Editing a nanobody against a Plantago Clp protease subunit

The starting design is a nanobody that sits against a mostly helical patch of its target, the ATP-dependent Clp protease proteolytic subunit from Plantago. All structures and binding changes here are computed predictions, and none has been measured.

Target sequence: MPVGVPQLSFQIPGTTEDEDDKKNRLSHQRFLFVGDDIDPESANHAVGLITIYGIENKEEIIHCYINSNGGSAIGGLAIFASVTTGIAPVHTICVGTAISMASFILSGGVSTKRLAFPHARVMIHQPVSSYLDGDLGISALDLKQILSIRASVIYGYHATTKQPPWIIAIDLERDVFMTPEEAVAYGIVDVVGFKIEI

Starting nanobody: QVQLQESGGGVVGPGGSLRLACAFSGRPSRNFYIAWFRQTPGEERDFVAAILVSDGATSYGDFVEGRFTITRDNAKNTVNLQMNFLKPEDTADYYCAAVQTHAGERRKDYWGQGTQVTVSS

This is the structural model for those sequences.
Amino acid sequence: MPVGVPQLSFQIPGTTEDEDDKKNRLSHQRFLFVGDDIDPESANHAVGLITIYGIENKEEIIHCYINSNGGSAIGGLAIFASVTTGIAPVHTICVGTAISMASFILSGGVSTKRLAFPHARVMIHQPVSSYLDGDLGISALDLKQILSIRASVIYGYHATTKQPPWIIAIDLERDVFMTPEEAVAYGIVDVVGFKIEI
Amino acid sequence: QVQLQESGGGVVGPGGSLRLACAFSGRPSRNFYIAWFRQTPGEERDFVAAILVSDGATSYGDFVEGRFTITRDNAKNTVNLQMNFLKPEDTADYYCAAVQTHAGERRKDYWGQGTQVTVSS
Repeated sequence: MPVGVPQLSFQIPGTTEDEDDKKNRLSHQRFLFVGDDIDPESANHAVGLITIYGIENKEEIIHCYINSNGGSAIGGLAIFASVTTGIAPVHTICVGTAISMASFILSGGVSTKRLAFPHARVMIHQPVSSYLDGDLGISALDLKQILSIRASVIYGYHATTKQPPWIIAIDLERDVFMTPEEAVAYGIVDVVGFKIEI
Repeated sequence: QVQLQESGGGVVGPGGSLRLACAFSGRPSRNFYIAWFRQTPGEERDFVAAILVSDGATSYGDFVEGRFTITRDNAKNTVNLQMNFLKPEDTADYYCAAVQTHAGERRKDYWGQGTQVTVSS
């Protein structure tokens, strides 16, 4: 599963752990990973986690680690919506790559708390072929849907980066990625570094 | 500092064609777009088309509908806008602009003086 709750279980040194201690320790683990390809299943799982964490504690930050080349546009939009409009604030962190829809999700984190590691690579690029695979993408209705999705991505980036939509439209057609410093200048992230907290 | 000069404007009948050119000079500190905008009196400038000078990636405004093509000639530091199937609604002042890539909120855009396109019946 490329997306999900980290399977971390640990114990405070020098203590024996019981059922209530496990629940308390797990209830303070508020992070998820968006890894590998984004697909409907992984997107639904990520959305569910963000929602559950928000219901459990609407004031504590959720940490969303990203290392993904993108994938489903619909799945990516769903995760983005959860990150930007969810119950609790989300800190997005690019630990490796954030390409296409993964970069889009990265940009949606809470302002001032979007981070890229110094070795990270960020690319805004929409993989049209993965959505329009095969002959099924030829109908006029499918074209209208695709153009609507593309517009949603363009205006989403406009909102998160403050770049004019026509600049974003050009950059979505490119196969070029950004350094973390360029991603800060573009407005995708706020900070380059290893710090996860303020 | 970047300097821009538009040329190629004029009067043409409906369905006709014009080719605008934007000659640029100066030392860009970063990669940049050359973009065309148009303006009718009393209105804000509308985005027409843009090209990234380094690799030729393009974008077009919705109203273009495949009628215009933007191209670059890096040897001559010129960006051309081929406008086909012109309509009276395309009558406007056309401006080119140089816009730097990856600039923050302190981005400085450079503008030409404009060239008039008139499409008359």

Residues are numbered sequentially along each chain, without an antibody numbering scheme. The binder surrounds target W166 with Y33 and A35 from CDR1, framework residues F37 and F47, A50 from CDR2 and V99 from CDR3. Y33 also rests on target I167 and I170 and hydrogen-bonds to D171. In CDR2, S59 lies against target I170, while L52, D55 and A57 meet the loop residue R174, D55 through a salt bridge. In CDR3, H102 touches target Y186, R107 and the backbone of A103 hydrogen-bond to target Q163, and R107 also leans on P164.

Every edit is in the binder. Each variant is built on and compared with the reference, meaning the best design so far.

1. Binder A57, in CDR2, rests against target R174, and R106, in CDR3, has no stable contact with the target. Do A57->I and R106->K together make this nanobody a weaker binder?

Result: No, it is predicted to be a far stronger one, and it becomes the reference. I57 lies on the target helix at I170 and E173, and binder L52 now reaches I170 too. K106 makes no lasting contact. The larger nonpolar side chain at 57 probably covers helix surface that alanine could not reach, although neither edit is tested alone.

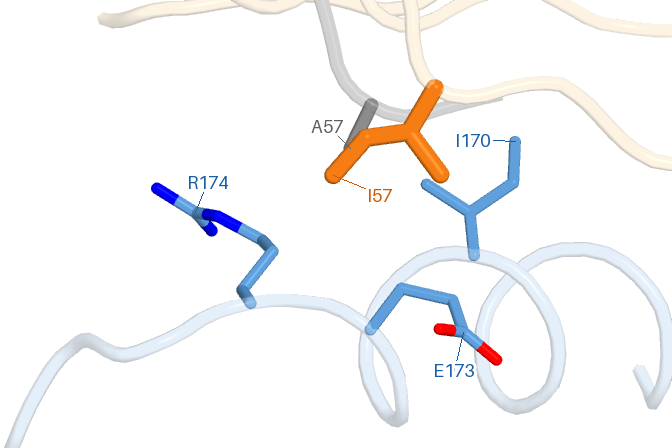
A57->I beside target I170, E173 and R174, with the old side chain in gray, the new one in orange and target residues in blue. Throughout, dashed lines are the polar contacts of just the one model drawn; the text follows the consensus of the predictions, so the two can differ.

2. Consider F32->L, at a CDR1 position with no regular target contact. Does it raise, lower or preserve binding?

Result: It raises predicted binding, and the edit is carried forward. L32 also stays off the target, but its neighbors N31 and Y33 each gain a hydrogen bond to target R174. The smaller side chain may let CDR1 settle where these polar groups can reach the arginine.

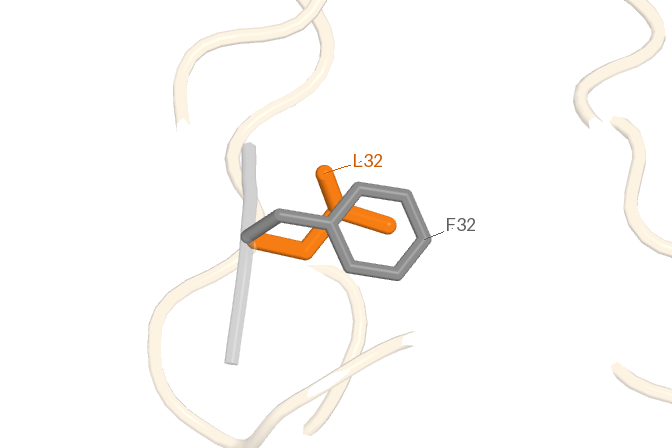
F32->L, with no target residue near enough to be drawn.

3. Binder N31, in CDR1, hydrogen-bonds to target R174. Which tag fits the N31->R variant: better, worse or tie?

Result: Worse, by prediction, so the reference stays. R31 forms a salt bridge with target D171, but it brings a positive charge close to R174, and both N31's and Y33's hydrogen bonds to that arginine disappear. The new ion pair apparently cannot pay for the repulsion and the lost bonds.

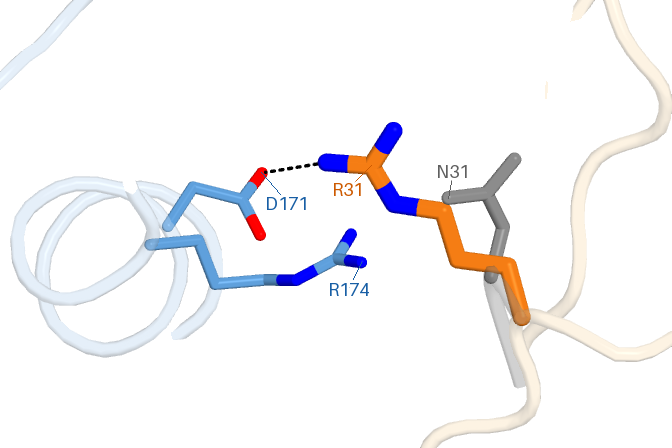
N31->R with target D171 and R174.

4. In CDR2, binder L52 lies against target I170 and R174, and S59 against I170. In CDR3, V99 touches target W166 and I167. Assume L52->I, S59->A and V99->T are introduced. Is binding predicted to drop?

Result: Yes, it is predicted to drop sharply, and the edits are discarded. The new residues keep the same partners, yet binder N31 loses its hydrogen bond to R174 and I57 comes off I170. Isoleucine branches closer to the backbone than leucine and may shift the fit, while threonine puts a hydroxyl against nonpolar surface. Either could matter, but the loss cannot be assigned to any one edit.

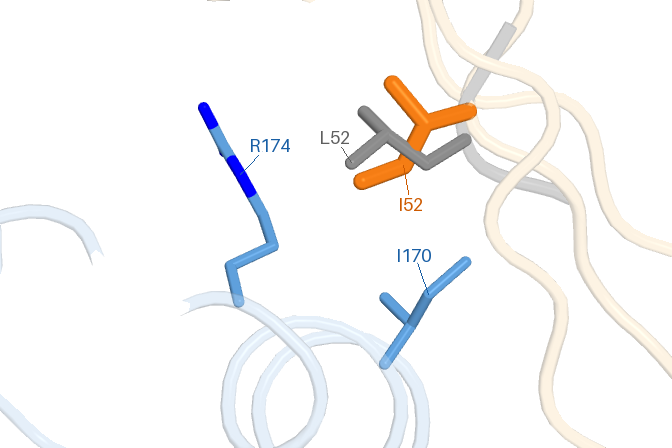
L52->I with target I170 and R174.

5. Binder D55, in CDR2, forms a salt bridge with target R174, while H102, in CDR3, has no persistent contact in the current reference. Do D55->E and H102->N weaken or strengthen binding?

Result: Neither; predicted binding is about steady, and the reference is kept. E55 maintains the salt bridge and N102 stays clear of the target. The flexible arginine seems able to pair with an acid of either length.

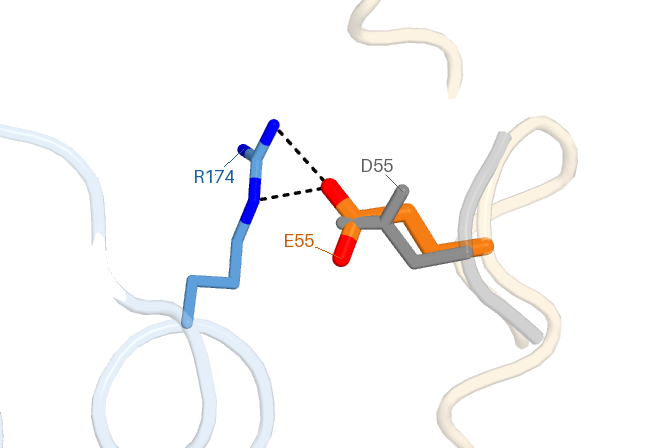
D55->E with target R174.

6. Binder I51, in CDR2, only grazes target I170. Does I51->F make the nanobody a weaker binder?

Result: Yes, weaker in the prediction, and the edit is dropped. F51 has no stable target contact. Losing so light a touch explains little. This position usually faces into a nanobody's core, so a bulky ring might disturb the support for CDR2.

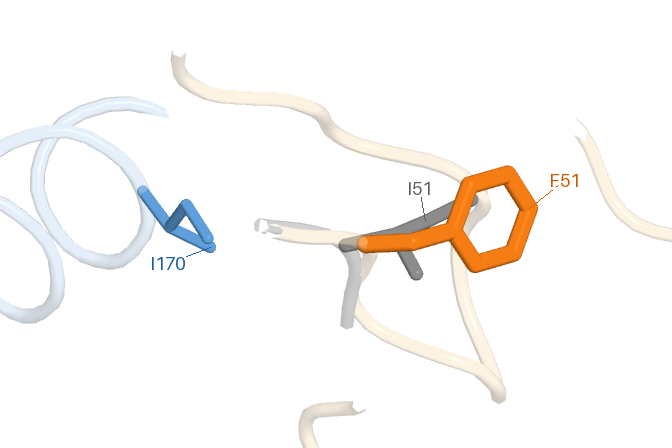
I51->F with target I170.

7. Consider R107->V in CDR3, where the binder's arginine hydrogen-bonds to target Q163 and rests on P164. Does the edit raise, lower or preserve binding?

Result: It lowers predicted binding, so R107 stays. V107 loses both contacts, and binder Y33 loses its hydrogen bond to R174. Valine is short and has no polar side-chain group, so it probably cannot hold this edge of the site.

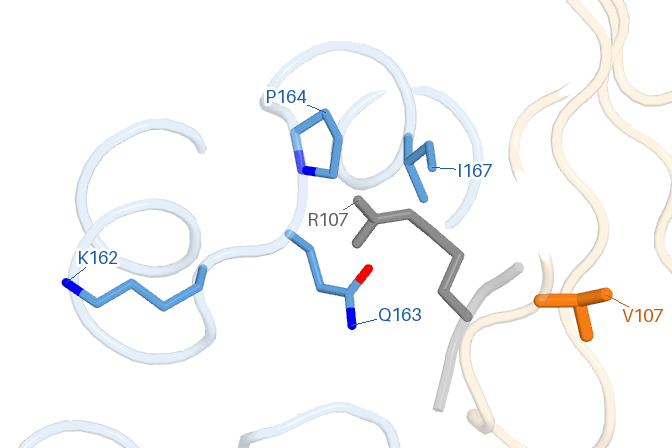
R107->V with target K162, Q163, P164 and I167.

8. In CDR1, binder P28 makes no consistent target contact, and N31 hydrogen-bonds to target R174. Is the variant with P28->T and N31->R tagged better, worse or tie?

Result: Worse is the predicted tag, and neither edit is kept. T28 stays off the target. R31 again sits near the like charge of R174, this time without a salt bridge to D171, and Y33's bond to R174 is lost. Since N31->R alone also lowers predicted binding, it is the likelier cause.

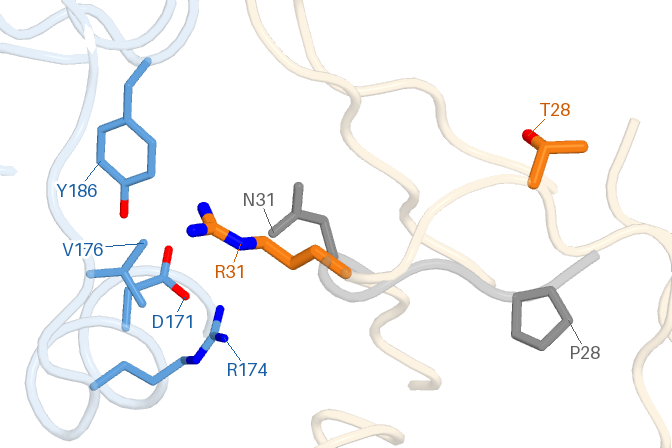
N31->R and P28->T with target D171, R174, V176 and Y186.

9. Binder L52, in CDR2, is in contact with both I170 and R174 of the target. Assume L52->R is introduced. Is binding predicted to drop?

Result: Yes, a drop is predicted, and the reference stands. R52 still touches I170 and gains a salt bridge with target D171, while binder D55 now lies against R174. However, N31 and Y33 both lose their hydrogen bonds to R174. As in variant 3, reaching D171 with an arginine appears to upset the polar contacts next door.

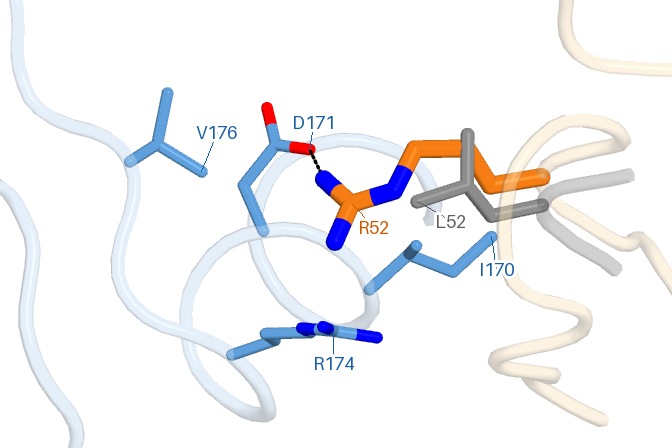
L52->R with target I170, D171, R174 and V176.

10. Binder N31 hydrogen-bonds to target R174. In CDR3, A103 now rests on target E182, and R107 engages Q163 and P164. Do N31->R, A103->S and R107->G weaken or strengthen binding?

Result: They weaken predicted binding greatly and are not kept. R31 presses against the similarly charged R174, and Y33 loses its bond there. S103 only brushes target A185, and G107 has no lasting contact. Substitutions at 31 and 107 are each unfavorable alone, so damage on both sides of the site plausibly adds up. The share due to A103->S is unknown.

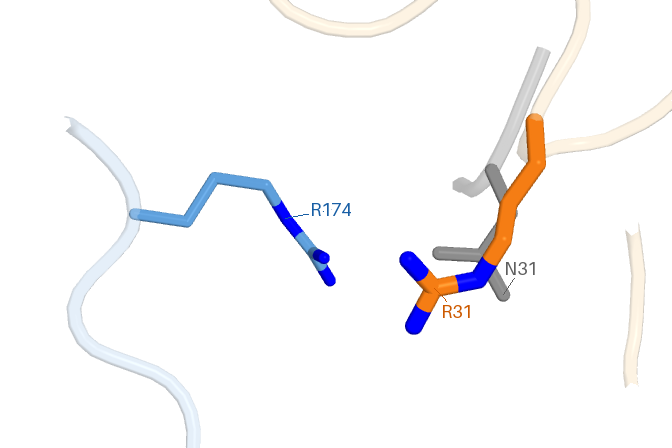
N31->R with target R174.

11. Binder A35, in CDR1, is one of the residues around target W166. Does A35->P make the nanobody a weaker binder?

Result: No, predicted binding is essentially unchanged, and A35 is retained. P35 also sits against W166. Proline is compact and nonpolar, which probably lets it serve much as alanine does beside the tryptophan ring.

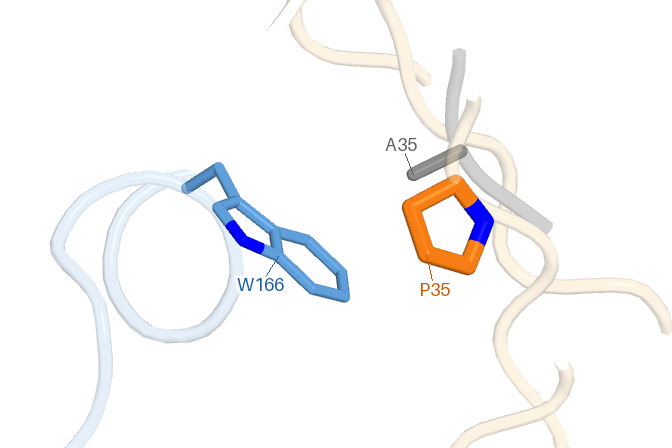
A35->P with target W166.

12. Consider T58->V, S59->D and A103->Y. In CDR2, binder T58 skims target I170 and S59 lies against it, while A103, in CDR3, touches target E182. Do these edits raise, lower or preserve binding?

Result: They roughly preserve predicted binding, so the reference does not change. V58 still only skims I170, D59 touches target A169 and I170, and Y103 spreads over M178, E182 and Y186. The broader contact brings no net gain. Placing an acid on nonpolar surface may offset a benefit from the tyrosine, or all the edits may simply be neutral.

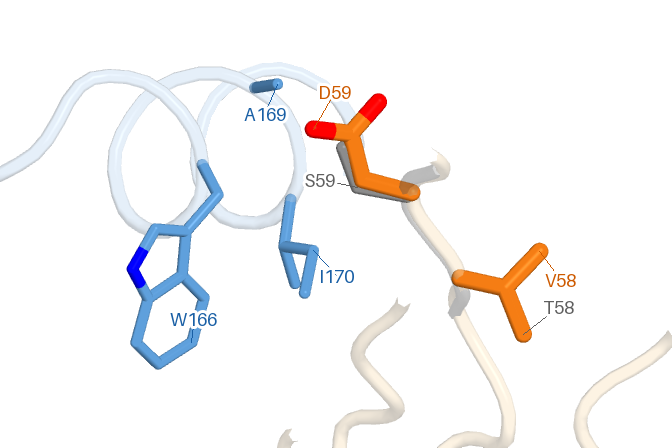
S59->D and T58->V with target W166, A169 and I170.

13. Binder P28 in CDR1 and T101 in CDR3 have no stable target contacts, and D55 pairs with target R174. Which tag fits the variant with P28->T, D55->E and T101->S: better, worse or tie?

Result: Better, according to the prediction, and this variant becomes the reference. E55 keeps the salt bridge, while T28 and S101 remain off the target. These contacts do not explain the gain. D55->E was also part of the tie in variant 5, and none of these edits is tested alone. A subtle change in loop shape is possible.

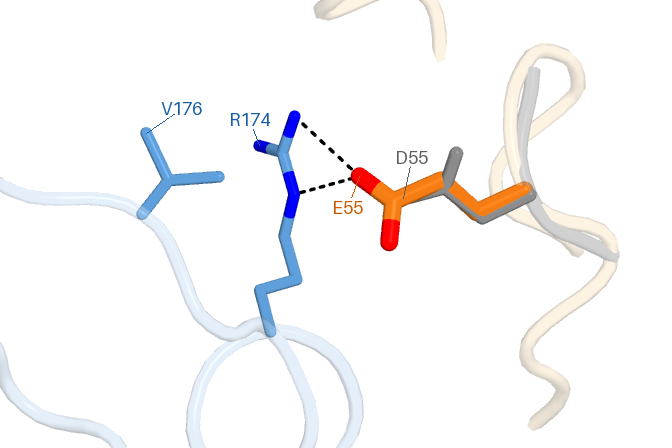
D55->E with target R174 and V176.

14. Binder I57, in CDR2, now spans target I170, E173 and R174. Assume I57->K is introduced. Is binding predicted to drop?

Result: No, it is predicted to stay about level, and I57 is retained. K57 gives up I170 but still lies along E173 and R174. Binder E55 now rests against R174 as well, and binder R30, whose positive charge is near R174 in the reference, is no longer close. Lysine's long carbon chain may replace some of isoleucine's packing, with the other shifts making up the rest.

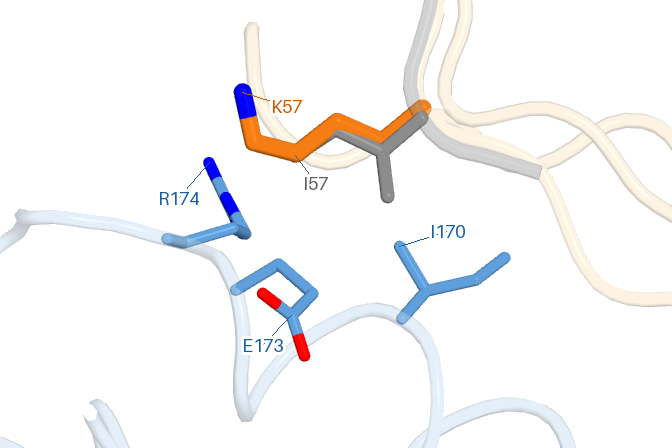
I57->K with target I170, E173 and R174.

15. Binder I57 touches target I170, E173 and R174, and E105, in CDR3, makes only slight contact with target A185. Do I57->V and E105->G weaken or strengthen binding?

Result: They weaken predicted binding and are set aside. V57 keeps I170 and E173 but no longer reaches R174, and G105 still just brushes A185. Binder Y33 gains contact with target I167, E55 rests against R174, and R30 is no longer near that arginine, yet these shifts do not compensate. Valine may be too short here, or glycine may loosen CDR3; the variant cannot separate the two.

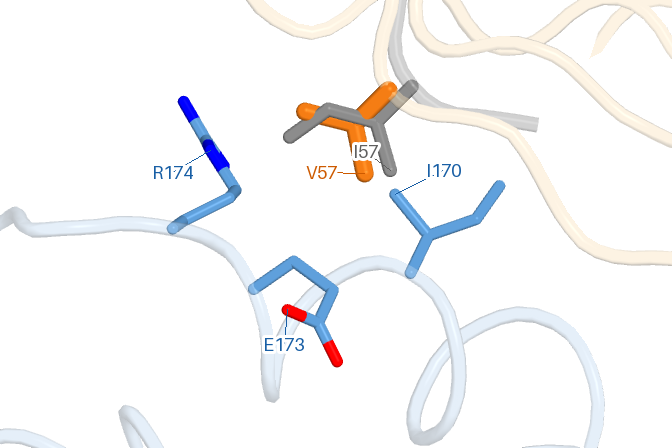
I57->V with target I170, E173 and R174.

The best design overall is variant 13, which carries P28->T, F32->L, D55->E, A57->I, T101->S and R106->K. It is predicted to bind far better than the starting design, and its modelled interface is confident.

Final nanobody: QVQLQESGGGVVGPGGSLRLACAFSGRTSRNLYIAWFRQTPGEERDFVAAILVSEGITSYGDFVEGRFTITRDNAKNTVNLQMNFLKPEDTADYYCAAVQSHAGEKRKDYWGQGTQVTVSS

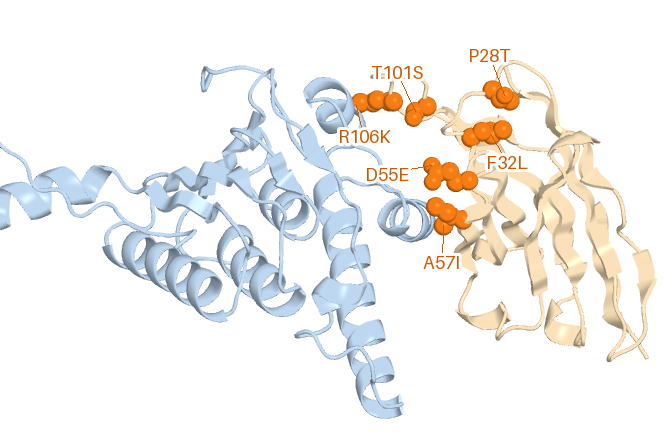
The whole final complex, with the target in pale blue, the binder in pale orange and the side chains that differ from the start as orange spheres.

For this target, the predictions favor a nonpolar and aromatic enclosure around W166, built from binder Y33, A35, F37, F47, A50 and V99, with proline tolerated at 35. Target I170 is covered by Y33, L52, I57 and S59, and Y33 also hydrogen-bonds to D171. Leucine fares best of the residues tried at 52, and position 57 seems to suit a side chain with some reach, such as isoleucine or lysine.

Around target R174, the predictions favor an acid at 55 and a neutral hydrogen-bonding partner, asparagine, at 31, supported by leucine rather than phenylalanine at 32. They also favor the long arginine at 107, which lies against target I167 in the final design. They disfavor a bulky ring at 51, a short side chain at 107, and arginine at 31 or 52, even when it gains a salt bridge with D171.